Editing an antibody Fv against a bacterial SH3b domain-containing protein

Target (residues named without a prefix): MSRTIAASMLAICLAVPSLARAEADGPDSWAVTGVAGNDVLNIRAQPNATARIVGVIPPDGRDLANLGCTGIPSFAQWEQMSERARRAAGANRWCRIRYRDTEGWVRGKFLAEGS

Starting Fv (heavy chain H: and light chain L:, each numbered sequentially): VH: EVQLQQSGAELVKPGASVKLSCTASGFTITSVPMHWVKQRPEQGLEWIGRIFPKDGDTKYDPKFQGKATITADTSSNTAYLQLSSLTSEDTAVYYCARLQVKIYWGQGTTLTVSS VL: DIVLTQSQKFMSTSVGDRVSVTCKASQNIDDMLAWYQQKPGQSPKALIYSASNRASGVPDRFTGSGSGTDFTLTISNVQSEDLAEYFCQQSFDWPFTFGGGTKLEIK

Predicted starting complex, target first:
């Protein structure tokens, strides 16, 4: 099954029924990615890198509720995009999340699908 | 298929309380915010508030503080809106919805407050 | 609170025309704006989310554009079934707010 799904992922960029396929706006929850083990992911009050930090998430943080992102490609654009283009678009956006009792904004490049 | 099935129409007297329900199918409400919206012809659509069912955290428009109480029961996949001290101003259609990621609306519940 | 202003309460058009419904936010909301269609006696139906993304099952004659404070829903090749009220809604900050609505009439 996973190898068939992996082989279908090239075709899947066009047709796979999954949270990622059906939702250019992302999954219901995120996990942290791309944060060094001795660092943290800052949660910002506003969707920009100079905004006040309102909280932090550890590098292995999970269960970040997806509360919506800026810069989401349309479903039609998403279907036409290469995997590289999809990753670039996701990396450059800001996403509102809730981690435990803290709500705020993080850069999309630090978010991956996960629970 | 995602559905938000709301409880039936209510006819109640001023001063009473009412509890409206919204049962989700096609997704689990536990980790997504659930919203309530009021609609009156002259006042349009008004956001009441939302709940994160996982921990019961709520946020309300100040206009509804003290009027509305939003709760959820994750075991029945149901969100609730309780309205207290009913007046004629509470006569409206009430919707439950997801409004941020994956937008879905319930069919609405008509509440009539009448002597 | 973020105020969304739909300056046109009513608009009239003909089948086959192109019409644009506008929504202006009182502050920057990036692209966190949705458009809804509501027909009499029905619940709102999502047309556009994130300013320009068509919801599933929405005909491609509905397009959304704009970011920041100025947003537009464009309906090309208007059909008789597009007779409805159209609302914008922001999800940038609490409390969420809606525009006052624009009723589209087909003459």
């Amino acid at each position: 099954m996973s190898r068939t799904i992996a082989a279908s992922m090239l075709a899947i960029c066009l047709a796979v029924p999954s949270l990622a396929r059906a939702e250019a706006d992302g999954p219901d929850s995120w996990a942290v990615t791309g944060v060094a083990g001795n660092d943290v992911l800052n949660i910002r009050a506003q969707p920009n890198a100079t905004a006040r930090i309102v909280g932090v998430i550890p590098p292995d943080g999970r269960d970040l509720a997806n509360l919506g992102c800026t810069g989401i490609p349309s479903f039609a654009q998403w279907e036409q995009m290469s995997e590289r283009a999809r990753r670039a678009a996701g990396a450059n956006r800001w996403c509102r999340i809730r981690y435990r009792d803290t709500e705020g904004w993080v850069r999309g490049k630090f978010l991956a699908e996960g629970s | 298929e995602v559905q938000l099935q709301q409880s039936g129409a209510e006819l109640v007297k001023p001063g009473a309380s009412v509890k409206l329900s919204c049962t989700a199918s096609g997704f689990t409400i536990t980790s997504v915010p659930m919203h309530w919206v009021k609609q009156r012809p002259e006042q349009g659509l008004e956001w009441i508030g939302r709940i994160f069912p996982k921990d019961g955290d709520t946020k309300y428009d100040p206009k509804f503080q003290g009027k509305a109480t939003i709760t959820a029961d994750t075991s029945s996949n149901t969100a609730y809106l309780q309205l207290s001290s009913l007046t004629s101003e509470d006569t409206a259609v009430y919707y439950c919805a997801r409004l941020q990621v994956k937008i879905y609306w319930g069919q609405g519940t008509t509440l009539t407050v009448s002597s | 609170d973020i105020v969304l202003t739909q300056s046109q309460k009513f608009m009239s058009t003909s089948v086959g025309d192109r019409v644009s419904v506008t929504c202006k936010a009182s502050q920057n909301i990036d692209d966190m704006l949705a458009w809804y269609q509501q027909k009499p006696g029905q619940s709102p139906k999502a047309l556009i989310y994130s300013a320009s993304n068509r919801a599933s099952g929405v005909p491609d004659r509905f397009t959304g554009s704009g970011s920041g404070t100025d947003f537009t829903l464009t309906i090309s090749n208007v059909q008789s079934e597009d007779l409805a009220e159209y609302f914008c809604q922001q999800s940038f900050d609490w409390p969420f707010t809606f525009g006052g609505g624009t009723k589209l009439e087909i003459k």

All structures and effects reported here come from computational prediction, not measurement.

In CDR-H2, H:Phe52 rests against the target's Leu67 and Arg98, while H:Gln100 in CDR-H3 touches Leu67 and hydrogen-bonds to its backbone. Do H:F52D and H:Q100D together improve complementarity at the interface? No, predicted binding worsens sharply. No reliable complex emerges, and the starting design remains the parent. Placing acids beside a hydrophobic leucine is probably costly, though neither edit is tested alone.

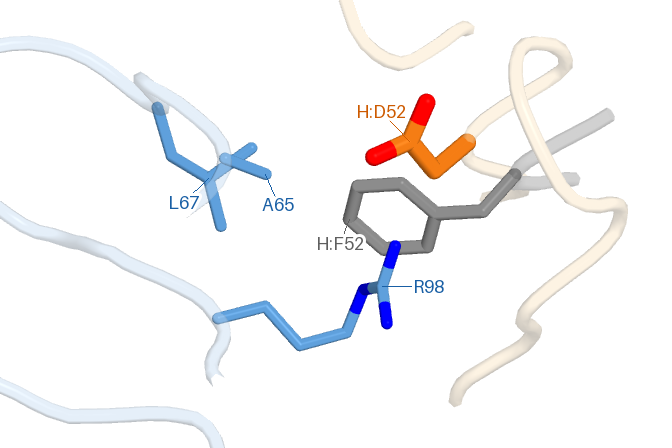
H:F52D near the target's Ala65, Leu67 and Arg98, with the old side chain gray, the new one orange and target residues blue. In every panel, a dashed line is a polar contact in that particular model; the description keeps to bonds found in a majority of the models.

H:Asp57 in CDR-H2 lies against Arg98 and forms a salt bridge with it. Does H:D57K tend to improve or spoil binding? It is predicted to improve it, and becomes the parent. The lysine still leans on Arg98 but pairs with Asp101, while H:Gln100 loosens against Leu67. With H:Asp55 already serving Arg98, shedding an extra acid near Asp101 may be the benefit.

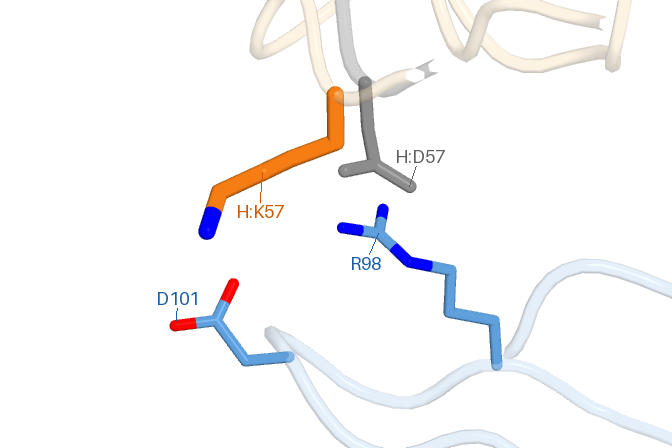
H:D57K with the target's Arg98 and Asp101.

H:Gln100 hydrogen-bonds to the Leu67 backbone, and L:Trp94 in CDR-L3 touches and hydrogen-bonds to Glu103. How do H:Q100Y and L:W94R affect affinity? Predicted affinity falls steeply, so the parent stays. The complex cannot be placed with confidence. Tyrosine may crowd Leu67, or arginine may be repelled by nearby Arg96 despite Glu103's attraction.

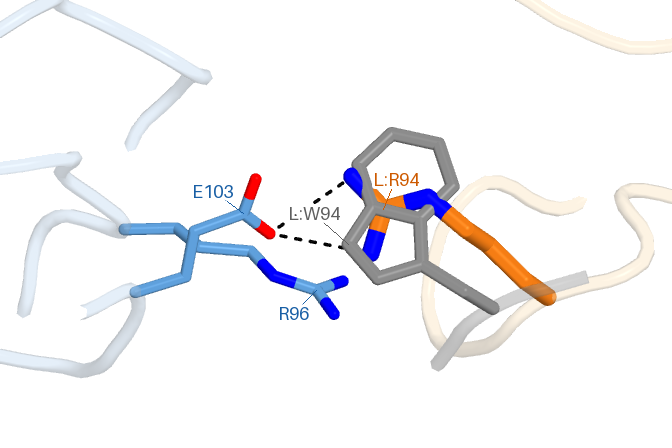
L:W94R with the target's Arg96 and Glu103.

Framework residue L:Tyr49 grazes Ala24 and Asp25, and L:Ser50 in CDR-L2 brushes Ile72. Is a variant with L:Y49F and L:S50G expected to keep, gain or lose binding? It is likely to keep it, and the parent stands. Phenylalanine settles against Ala24 and Asp25, glycine makes no lasting contact, and H:Gln100 regains its packing with Leu67. Neither lost hydroxyl seems essential.

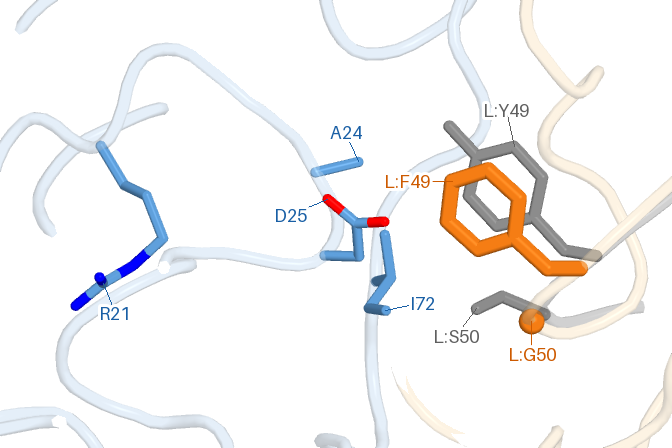
L:Y49F and L:S50G with the target's Ala24, Asp25 and Ile72.

H:Arg50 in CDR-H2 forms a salt bridge with Glu103, and L:Met32 in CDR-L1 nestles against Gly68, Cys69, Thr70 and Trp105. What is your best estimate for H:R50I with L:M32Y? They greatly weaken binding, by this estimate, and are discarded. No dependable arrangement is found. The missing charge pair, a rigid ring in flexible methionine's place, or both could be responsible.

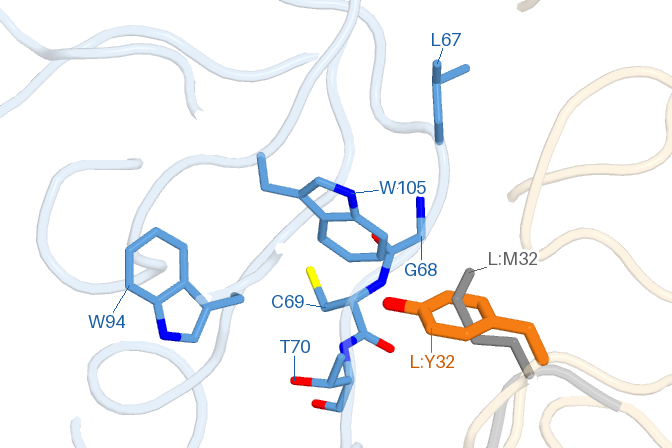
L:M32Y with the target's Gly68, Cys69, Thr70 and Trp105.

H:Phe52 covers Leu67 and the target's Arg98, while H:Arg98 in CDR-H3 pairs with Asp28. Do H:F52Q and H:R98Y improve the fit? No, predicted binding is far worse, and the parent stays. The docking becomes uncertain, plausibly because the pair removes both a hydrophobic cover and a salt bridge.

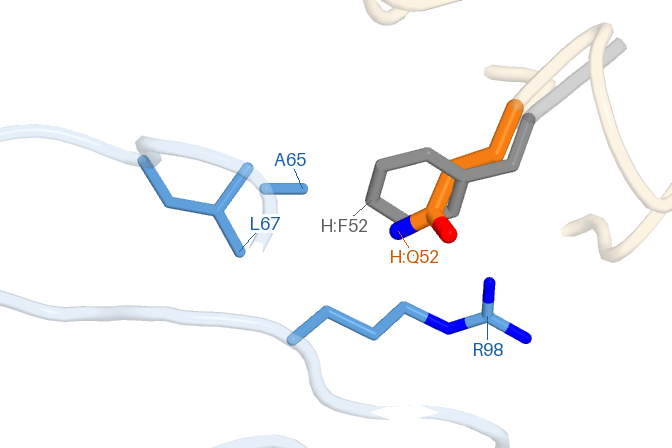
H:F52Q, laid onto the parent's pose, with the target's Ala65, Leu67 and Arg98.

L:Asp30 in CDR-L1 touches Thr70, and L:Ser52 in CDR-L2 skims Ser74. Would L:D30Y with L:S52N help or harm binding? The pair is predicted to help, and both edits carry forward. Tyrosine keeps Thr70 and reaches Pro47, while asparagine only brushes Ile72 and Ser74. Aromatic rings pack well against proline, making tyrosine the likelier contributor, though it is not isolated.

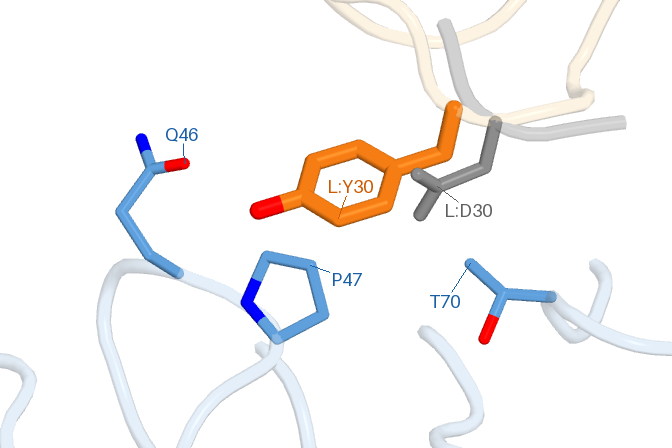
L:D30Y with the target's Gln46, Pro47 and Thr70.

H:Pro33 in CDR-H1 sits against Leu67, and L:Tyr30 spans Pro47 and Thr70. What happens to affinity with H:P33F and L:Y30L? Predicted affinity decreases, so neither is kept. Leucine holds only Pro47. Phenylalanine touches Leu67, Arg98 and Glu103, but H:Phe52 leaves Leu67, H:Lys54 loses its salt bridge with Asp63, and H:Arg50 nears the like-charged Arg98. The added ring may be displacing useful neighbours.

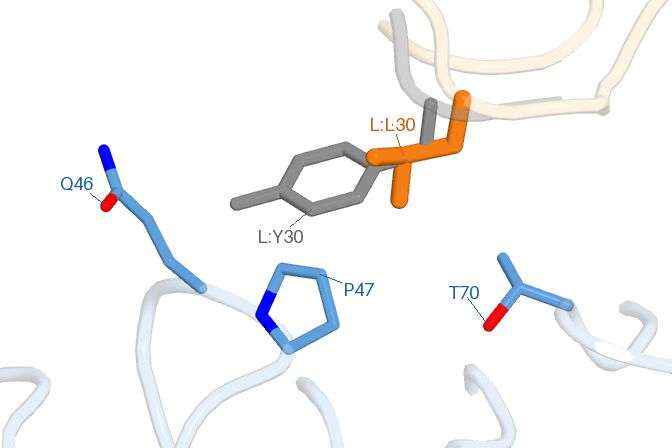
L:Y30L with the target's Gln46, Pro47 and Thr70.

H:Phe52 meets Leu67 and Arg98, and L:Tyr49 now hydrogen-bonds to Asp25. Should H:F52M with L:Y49H keep, gain or lose binding? The variant is expected to keep it, leaving the parent in place. Methionine preserves both of phenylalanine's partners, while histidine has no steady one. Hydrophobic bulk seems to suffice at H:52, and the Asp25 bond looks dispensable.

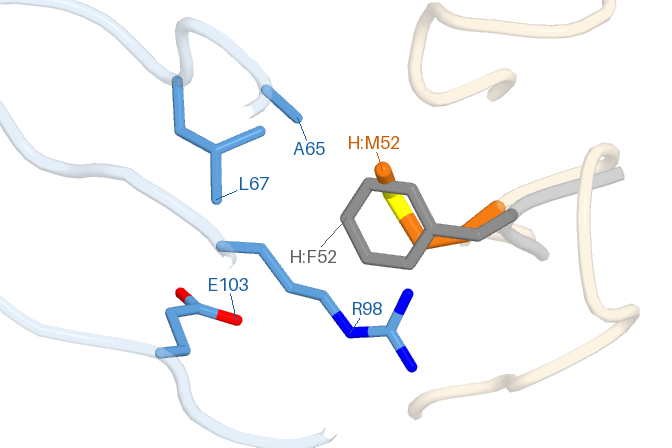
H:F52M with the target's Leu67, Arg98 and Glu103.

H:Asp55 in CDR-H2 pairs with Arg98 while lying close to the like-charged Asp101, and L:Tyr49 bonds to Asp25. Do H:D55Y and L:Y49W strengthen, weaken or preserve binding? They weaken it, by this estimate, and are dropped. Tryptophan contacts Ala24, Asp25 and Ile72, but the new tyrosine merely grazes Arg100, and H:Arg50 approaches Arg98. Leaving Arg98 without its acidic partner may outweigh the added packing.

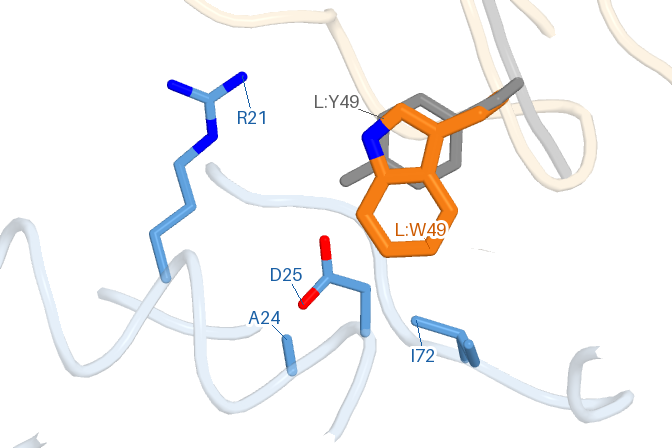
L:Y49W with the target's Ala24, Asp25 and Ile72.

H:Pro33 touches Leu67, and L:Trp94 lies against Glu103 and hydrogen-bonds to it. Do H:P33A and L:W94Y improve complementarity? No, predicted binding is about unchanged, and the parent stays. Tyrosine reproduces tryptophan's contacts, and H:Phe52 reaches Glu103. Alanine loses Leu67, and the H:Lys54 bridge to Asp63 disappears. Gains and losses may cancel.

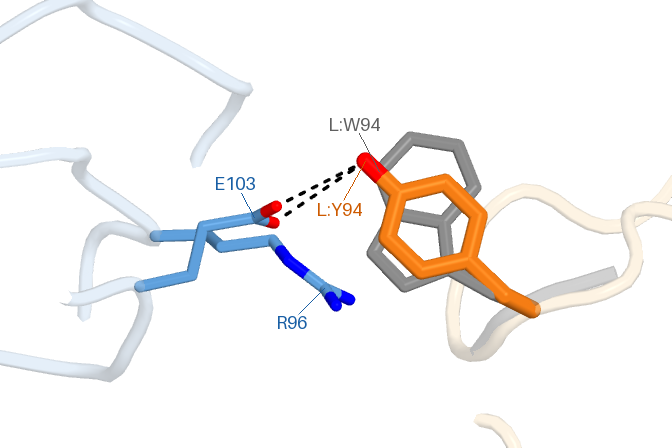
L:W94Y with the target's Arg96 and Glu103.

H:Lys57 now only leans on Arg98, and L:Asp93 in CDR-L3 brushes Arg96. Do H:K57S and L:D93E tend to improve or spoil binding? They seem to do neither in the prediction, and are not adopted. Serine hydrogen-bonds to Arg98, while glutamate stays marginal to Arg96. This suggests H:57 benefits more from losing its acid than from gaining a positive charge.

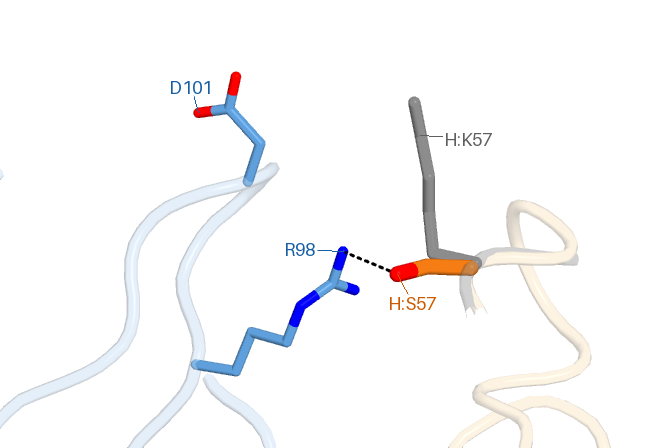
H:K57S with the target's Arg98 and Asp101.

L:Asn52 lightly touches Ile72 and Ser74. How does L:N52D affect affinity? There is no discernible predicted effect, so asparagine stays. Aspartate makes the same faint contacts, probably because this edge position leaves its charge in water.

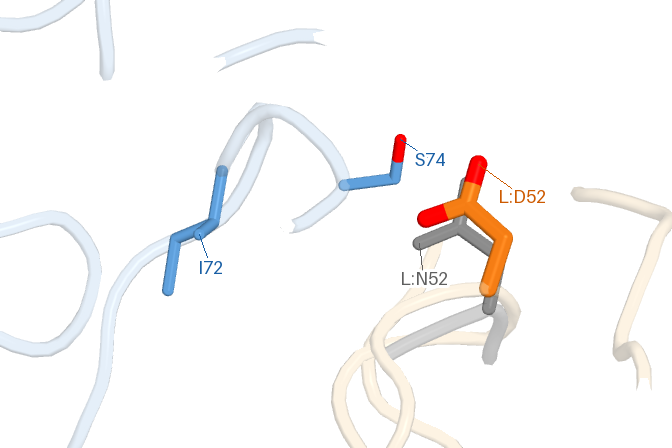
L:N52D with the target's Ile72 and Ser74.

H:Gln100 now only grazes Leu67, while L:Trp94 holds Glu103. Are H:Q100N and L:W94Y expected to keep, gain or lose binding? They are likely to gain it, and the variant becomes the parent. Asparagine restores packing and the backbone hydrogen bond at Leu67, and tyrosine keeps Glu103. The H:Lys102 backbone also bonds to Asp25, and L:Ser50 meets Ile72. The shorter amide may fit better, though tyrosine could share the credit.

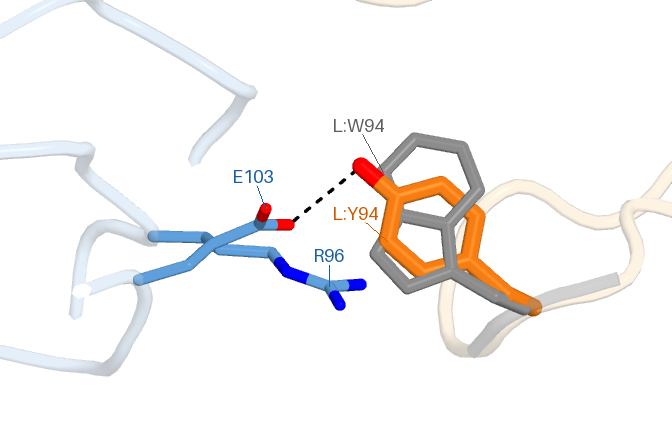
L:W94Y with the target's Arg96 and Glu103.

L:Phe92 in CDR-L3 rests on Pro47 and Trp105, and its backbone hydrogen-bonds to Arg96. What is your estimate for L:F92M? It preserves binding, by this estimate, and the parent stands. Methionine gives up Pro47 but keeps Trp105 and the backbone bond, and the L:Ser91 backbone also engages Arg96. A flexible hydrophobic side chain appears adequate.

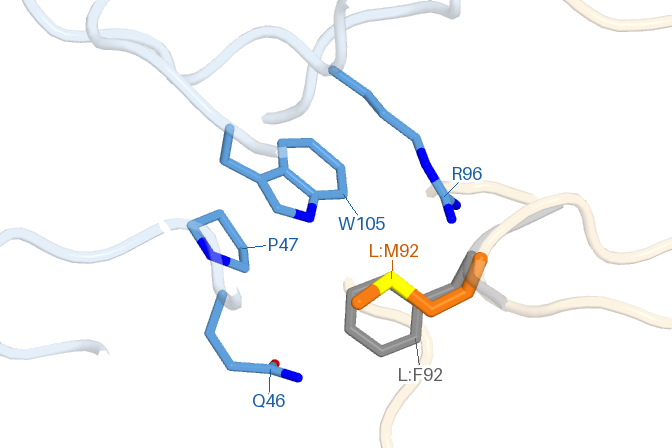
L:F92M with the target's Pro47, Arg96 and Trp105.

The best design carries H:D57K, H:Q100N, L:D30Y, L:S52N and L:W94Y. It has a confidently modelled interface and is predicted to bind far better than the start.

Its sequence: VH: EVQLQQSGAELVKPGASVKLSCTASGFTITSVPMHWVKQRPEQGLEWIGRIFPKDGKTKYDPKFQGKATITADTSSNTAYLQLSSLTSEDTAVYYCARLNVKIYWGQGTTLTVSS VL: DIVLTQSQKFMSTSVGDRVSVTCKASQNIYDMLAWYQQKPGQSPKALIYSANNRASGVPDRFTGSGSGTDFTLTISNVQSEDLAEYFCQQSFDYPFTFGGGTKLEIK

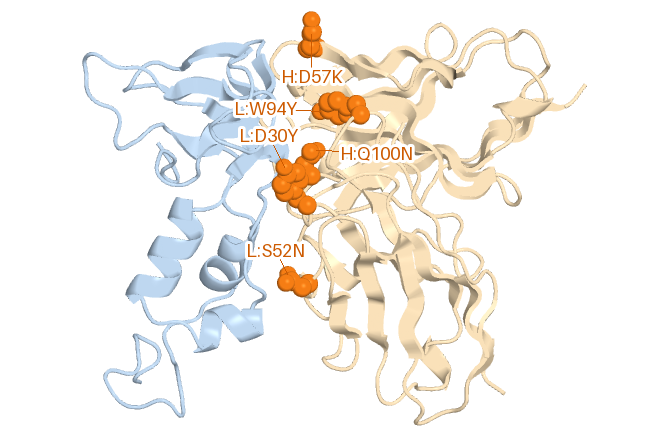
The whole final complex, target pale blue and binder pale orange, with side chains that differ from the start as orange spheres.

The predictions favor surrounding Leu67 with phenylalanine or methionine at H:52, a compact residue at H:33 and a short amide at H:100. They favor tyrosine at L:30 across Pro47 and Thr70, methionine at L:32 and a hydrophobic L:92 against Trp105, and a hydrogen-bonding aromatic at L:94 for Glu103. Charge pairs worth preserving are H:Arg50 with Glu103, H:Asp55 with the target's Arg98, and H:Arg98 with Asp28. L:49, L:50, L:52 and L:93 appear more forgiving.

The predictions disfavor aspartate at H:57. On the less certain evidence of paired edits, they also argue against polar replacements at H:52, an acid at H:100, arginine at L:94, and bulky rings at H:33, H:100 or L:32.